A binder for this site on a bacterial TerB family tellurite resistance protein has to solve a problem of mixed chemistry. The largely helical surface sets hydrophobic side chains among glutamines and acidic residues, so covering the nonpolar patches also means finding partners for polar groups that lose their water.

Target sequence: MPPLSELGKFKRLAELFVLAMKVNLTITHEQHQMAIYCLTEYGLSEHQAESFLNSGFEKLERGLIRNPELVMQAVADAFRPRDHGYILSQIQAILETQPITEEVQKFFDRCCEYLYHEM

The starting binder is a 115-residue nanobody (VHH): QVQLVESGGALVQPGGSLRLSCAASGFIRNPYIARWYRQAPGKEREWVAGMFIRSGRTSYEDSVKGRFTISRDDARNTVYLQMNSLKPEDTAVYYCNVRSRRSYWGQGTQVTVSS

Predicted structure:
Amino acid sequence: MPPLSELGKFKRLAELFVLAMKVNLTITHEQHQMAIYCLTEYGLSEHQAESFLNSGFEKLERGLIRNPELVMQAVADAFRPRDHGYILSQIQAILETQPITEEVQKFFDRCCEYLYHEM
Amino acid sequence: QVQLVESGGALVQPGGSLRLSCAASGFIRNPYIARWYRQAPGKEREWVAGMFIRSGRTSYEDSVKGRFTISRDDARNTVYLQMNSLKPEDTAVYYCNVRSRRSYWGQGTQVTVSS
């Protein structure tokens, strides 16, 4: 289980995963399970991962996430640059559970502009 | 500075085939997506095909689905677009794009489908 002082960054990551799941406006069980799996890779329980994702969905439904790029920036700031490449691979895995539309590709392009590993 | 170079554009009759190639002049760190776009005269550039490089998952614009195939040769670091059953409406300049942290573009190659 990650320390309590680090849970804030995983809440931000869950918000980004929610945005990735909602790109095509519908969410499947496969998408949701992939996002849970990605969060558990950091030591979160499935319950914690689901709780963070539900919080992100609620924020999105309430209009509290107005600019997806602000969430991308928040994740970039909260995680070390050396972690950014892995986060991009997790985002890609979530996106690949849905049709690869032009909107999916545009979303990933934006993520790449904010998240990158140290050269 | 890394540049992408497209080749293979030609004049071809309807129903014909062409294979476009896209090679990088140097190393691109962590490429994630390879794509092809096209721009017909007087129109805006439109997306044609894309590939997530690591997984190999591909996607296509509806009008080319089943006729065009994007692929990549890892050993040659080259991206391809195989175009079959070509139609006059496929006439355009075709552009290669590779997305990493930066977006890399080629200069384009002209494909003309005409009787």

Numbering is sequential along each chain and follows no antibody scheme. All structures and effects on binding are computed, and none has been tested by experiment.

In the starting model, binder Tyr32, Ile33 and Phe52 gather around target Phe108, while binder Arg35 and Arg99 form salt bridges with target acids. Each mutant is made from the best design so far and compared with it.

## Mutant 1

The predicted affinity of R29F+Y32D+F52L shows a large decline from the starting design. Originally, binder Arg29 rests against target Met119, binder Tyr32 against target Leu88 and Phe108, and binder Phe52 against target Gln92, Glu96, Ile100 and Phe108. The mutant cannot be placed reliably. Removing two aromatic rings and bringing a charge to a hydrophobic patch are plausible causes, but their effects cannot be separated.

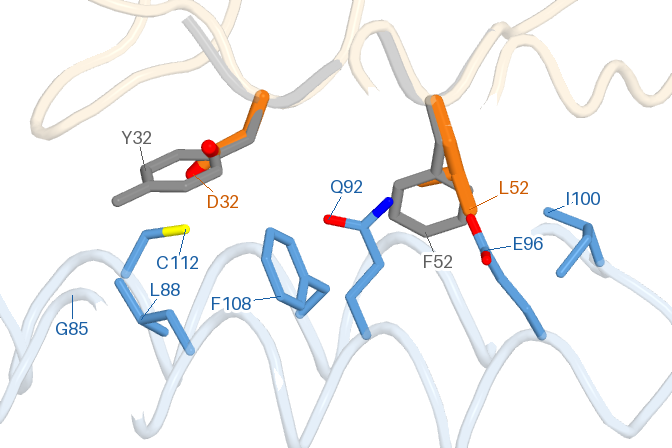
Y32D+F52L laid onto the earlier pose near target Leu88, Ile100 and Phe108, with old side chains gray, new ones orange and target residues blue. In every panel, a dashed line is a polar contact in that particular model; the text goes by what most predictions agree on, which may be fewer bonds.

## Mutant 2

Weaker binding is computed for R101K. Binder Arg101 lies against target Tyr116, and the lysine mutant has no dependable bound model. Charge is conserved, so side-chain shape may matter in this background, although the contacts do not establish why.

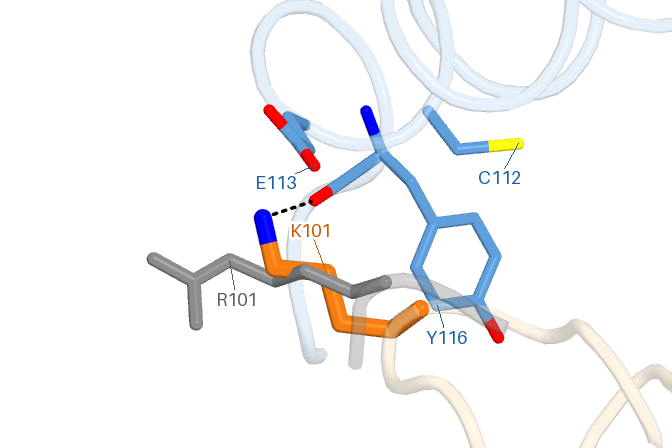
R101K beside target Cys112, Glu113 and Tyr116.

## Mutant 3

N30D+R99L is predicted to weaken binding greatly. Beforehand, binder Asn30 touches target His117, while binder Arg99 contacts target Cys112 and forms salt bridges with Asp109 and Glu113. The mutant's placement is uncertain. Leucine cannot form those bridges and aspartate adds negative charge, a combination that probably suits this acidic surface poorly. The starting design is retained.

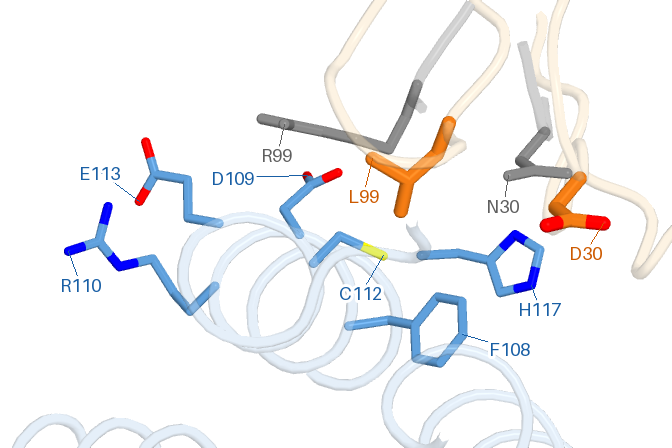
N30D+R99L with target Asp109, Cys112, Glu113 and His117.

## Mutant 4

For G50S+S100W, the computed verdict is a large gain, and both substitutions are carried forward. Binder Gly50 only grazes target Gln105, whereas Ser50 hydrogen bonds to it. That glutamine also gains a hydrogen bond from binder Arg35 and loses one from binder Trp47. Binder Trp100, like the serine before it, makes only marginal contact with target Cys112. The rearranged bonding is the more visible explanation, but neither substitution is tested alone.

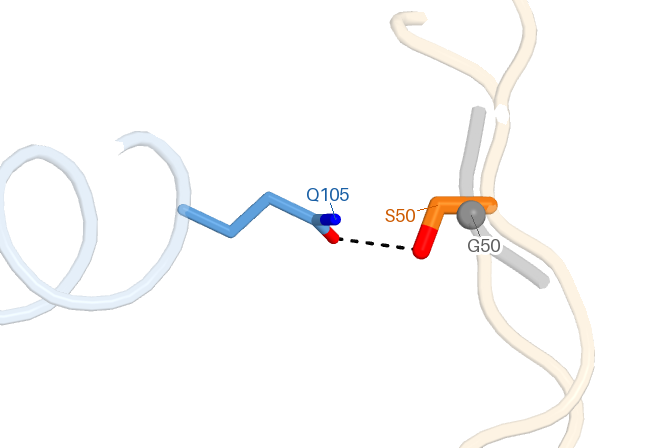
G50S beside target Gln105.

## Mutant 5

According to the prediction, R35H+R54Y+S55T makes the binder far worse at holding the target. In the best design so far, binder Arg35 bonds to target Gln105 and Asp109, and binder Arg54 and Ser55 hydrogen bond to target Ser89 and Glu96, respectively. No trustworthy complex emerges for the mutant. Histidine, shorter and mostly neutral, is unlikely to preserve the salt bridge to target Asp109, though the other substitutions may contribute.

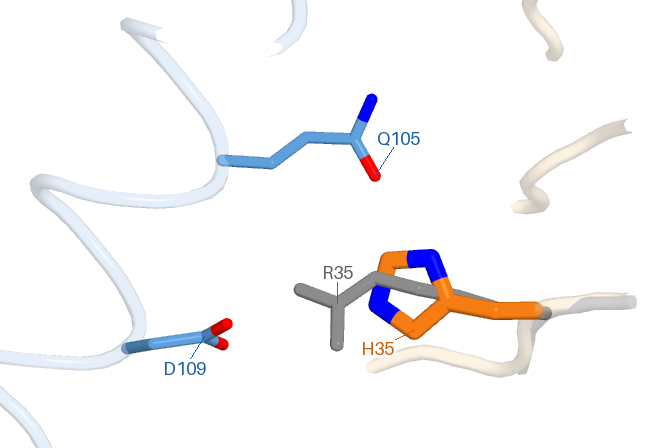
R35H laid onto the earlier pose, with target Gln105 and Asp109.

## Mutant 6

The modeled affinity of I33N+R35T+R57K declines steeply from the best design so far. The substitutions affect binder Ile33 on target Phe108, binder Arg35 at target Gln105 and Asp109, and binder Arg57, which touches target Ile100 and bonds to the Glu96 backbone. The new contacts cannot be assigned. A second setback involving binder Arg35 suggests that its reach and charge matter, without isolating them.

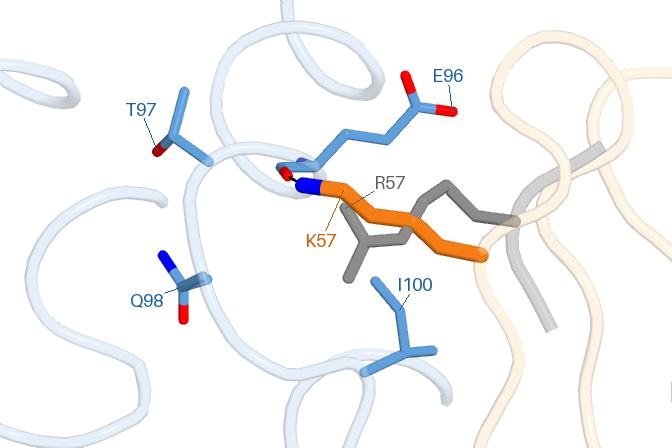
R57K near target Glu96, Thr97, Gln98 and Ile100.

## Mutant 7

Much weaker binding is computed for S50G+R57K+R99L. Glycine lacks the hydroxyl that bonds to target Gln105, leucine lacks the charge that pairs with target Asp109 and Glu113, and lysine replaces the arginine at the target Glu96 backbone. The bound arrangement is unresolved, and any of these could be responsible.

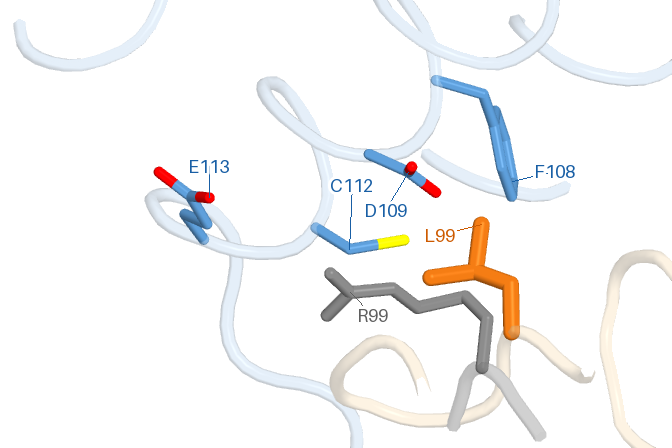
R99L with target Phe108, Asp109, Cys112 and Glu113.

## Mutant 8

R54S+R57N+R101K is predicted to strengthen binding, and all three substitutions are kept. Binder position 54 moves its hydrogen bond from target Ser89 to Gln92. Binder Asn57 hydrogen bonds to target Glu96, replacing the arginine's backbone bond and its contact with target Ile100. Binder Lys101 stays against target Tyr116 but gives up the arginine's contacts with target His117. Shorter polar residues may fit CDR2 better here. Since R101K alone is unfavorable in the starting design, its effect is either outweighed or dependent on background.

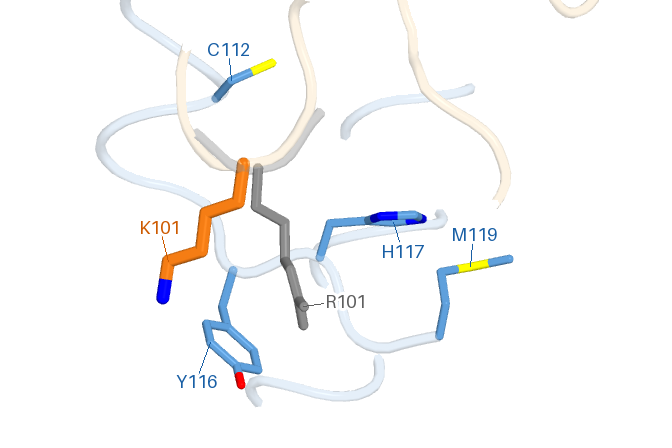
R101K with target Cys112, Tyr116, His117 and Met119.

## Mutant 9

For N30D+K101I, the computed verdict is a large loss. Binder position 30 has no persistent target contact before or after, and binder Ile101 meets target Tyr116 as lysine does. The contacts do not explain the result. Both substitutions make the binder more negative, which might disfavor an acidic site.

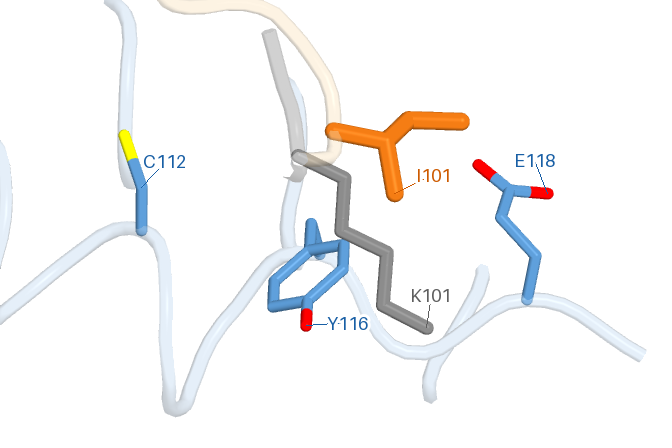
K101I beside target Cys112, Tyr116 and Glu118.

## Mutant 10

According to the prediction, F52Y+S55Y leaves the binder much less able to hold the target. Binder Phe52 sits among target Gln92, Glu96, Ile100 and Phe108, and binder Ser55 hydrogen bonds to that same glutamate. The mutant finds no convincing orientation. An added hydroxyl at one position and a much larger side chain at the other may crowd this region.

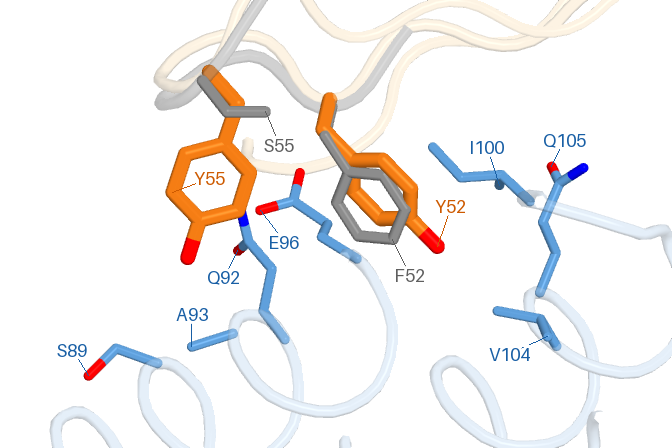
F52Y+S55Y laid onto the earlier pose, with target Gln92, Ala93, Glu96 and Ile100.

## Mutant 11

The predicted affinity of Y32S+K101L falls far below that of the best design so far. Serine is too small to replace binder Tyr32 across target Leu88 and Phe108, and leucine removes the positive charge beside target Tyr116. With no reliable model of the new contacts, either loss remains a plausible cause.

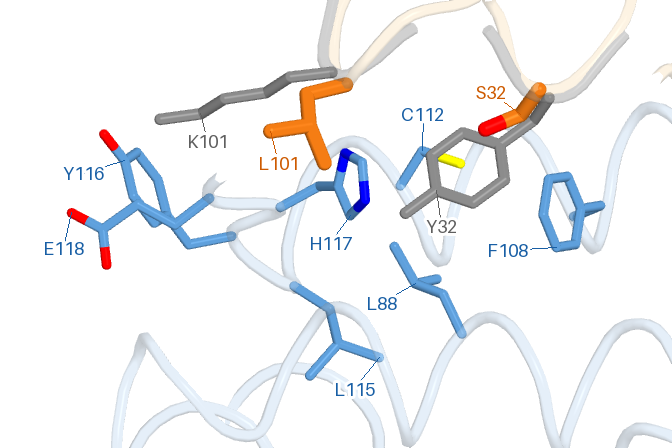
Y32S+K101L laid onto the earlier pose, with target Leu88, Phe108 and Tyr116.

## Mutant 12

Weaker binding is computed for R99K. Binder Lys99 still lies against target Asp109 and Cys112 and keeps the salt bridge to Glu113, but the bridge to Asp109 disappears. This single substitution suggests that charge alone is insufficient: arginine's broad guanidinium group can span both acids, whereas lysine's compact ammonium group pairs with just one here.

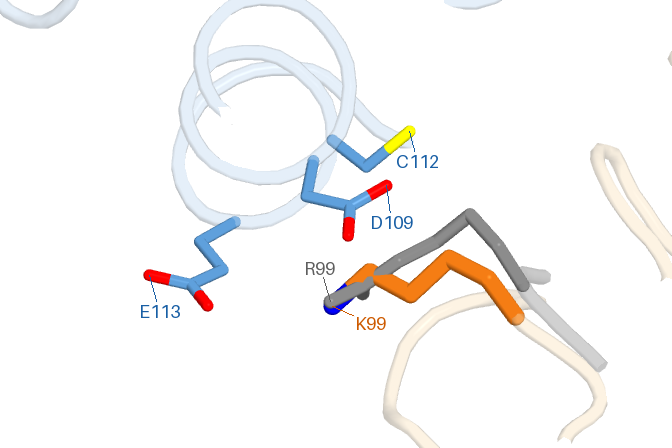
R99K with target Asp109, Cys112 and Glu113.

## Mutant 13

N57L is expected to weaken binding sharply. Binder Asn57 hydrogen bonds to target Glu96, and the leucine mutant cannot be positioned with confidence. Leucine is similar in size but has no side-chain donor, which points to a need for polarity beside this acid.

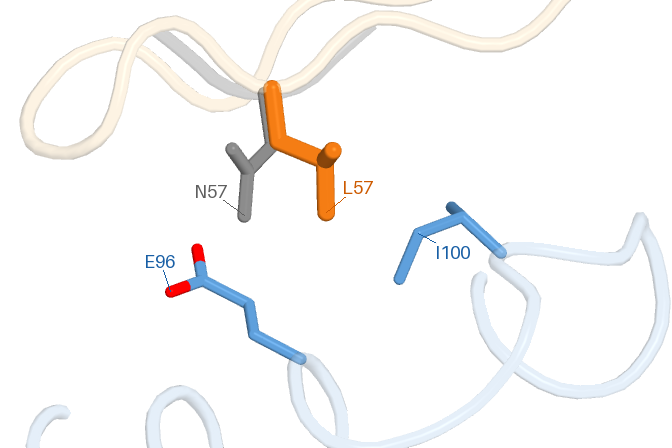
N57L beside target Glu96 and Ile100.

## Mutant 14

For Y32I+N57R, the computed verdict is a heavy loss. The substitutions remove the ring covering target Leu88 and Phe108 and the amide bonded to target Glu96, leaving the complex poorly defined. Earlier designs accommodate binder Arg57, so losing binder Tyr32 is the likelier cause, though this is not isolated.

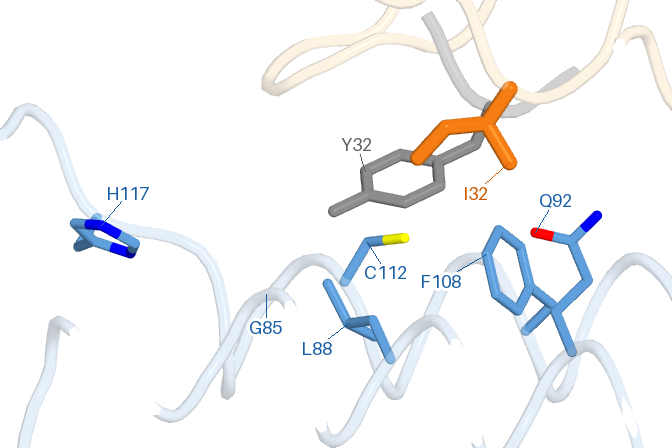
Y32I near target Leu88, Gln92 and Phe108.

## Mutant 15

According to the prediction, S59N makes the binder far worse at holding the target. Binder Ser59 and Asn59 both rest on target Ile100 and hydrogen bond to its backbone, so the contacts offer no explanation. Mutant 8 remains the best design so far.

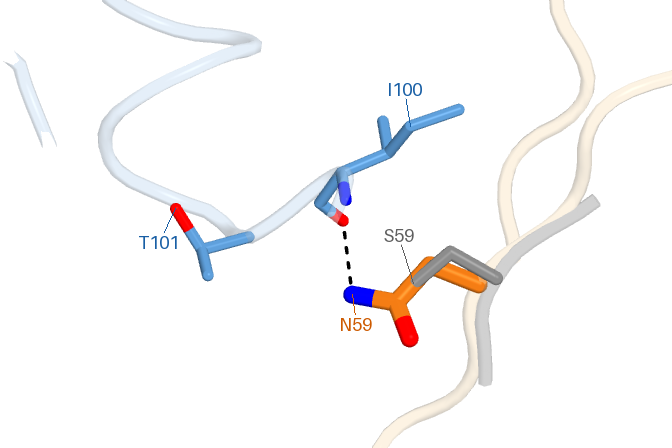
S59N beside target Ile100 and Thr101.

## Mutant 16

The predicted affinity of I33L improves on the best design so far, and the substitution is kept. Binder Ile33 contacts target Phe108, whereas Leu33 settles against target Gln105, and binder Arg35 loses its hydrogen bond to that glutamine. Moving the side-chain branch one carbon outward may improve the fit enough to offset the lost bond.

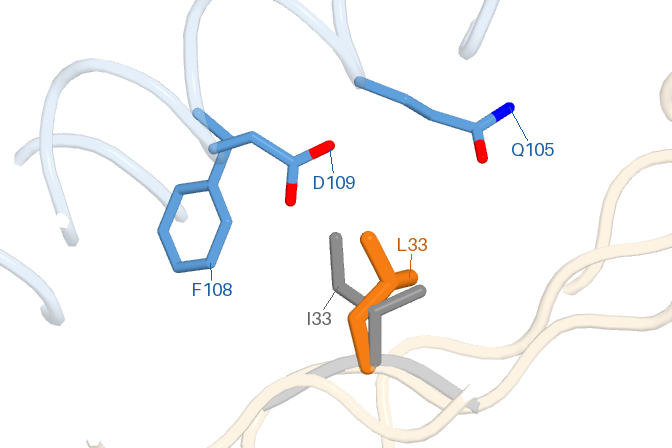
I33L with target Gln105, Phe108 and Asp109.

## Final design and site preferences

The best design overall carries I33L+G50S+R54S+R57N+S100W+R101K. Its interface is modeled with confidence, and it is predicted to bind far better than the starting design.

Final sequence: QVQLVESGGALVQPGGSLRLSCAASGFIRNPYLARWYRQAPGKEREWVASMFISSGNTSYEDSVKGRFTISRDDARNTVYLQMNSLKPEDTAVYYCNVRWKRSYWGQGTQVTVSS

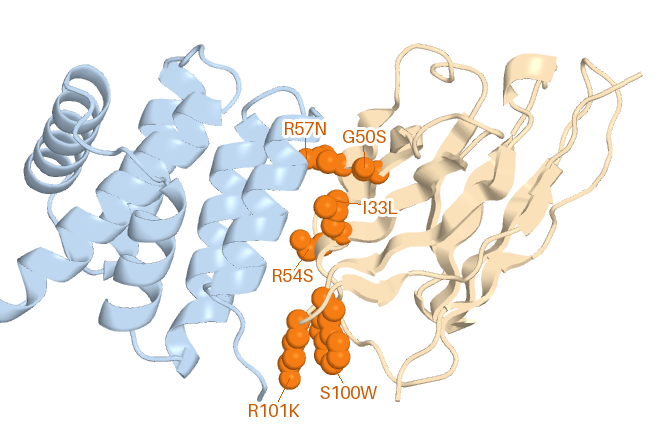
The final complex, with the target pale blue, the binder pale orange and side chains that differ from the start as orange spheres.

The predictions favor aromatic cover for the target's hydrophobic patch, with binder Tyr32 on target Leu88 and Phe108 and binder Phe52 reaching target Ile100 and Phe108, although both are varied only in combinations. Around target Gln105, they favor binder Leu33 and Ser50 alongside framework Trp47. Target Asp109 and Glu113 are best served by arginine at binder position 99, with binder Arg35 also pairing with the aspartate.

Along CDR2, small polar side chains are preferred: binder Ser54 for target Gln92, binder Ser55 and Asn57 for target Glu96, and binder Ser59 for the target Ile100 backbone. In the final model, binder Lys101 and Arg102 both contact target Tyr116, and they bond to the target Met119 backbone and Glu118, respectively.

The clearest substitutions to avoid are N57L, S59N and, less severely, R99K. Combinations that remove the binder's aromatic rings at positions 32 and 52, or its positive charges at 35, 99 or 101, are also consistently disfavored in the predictions.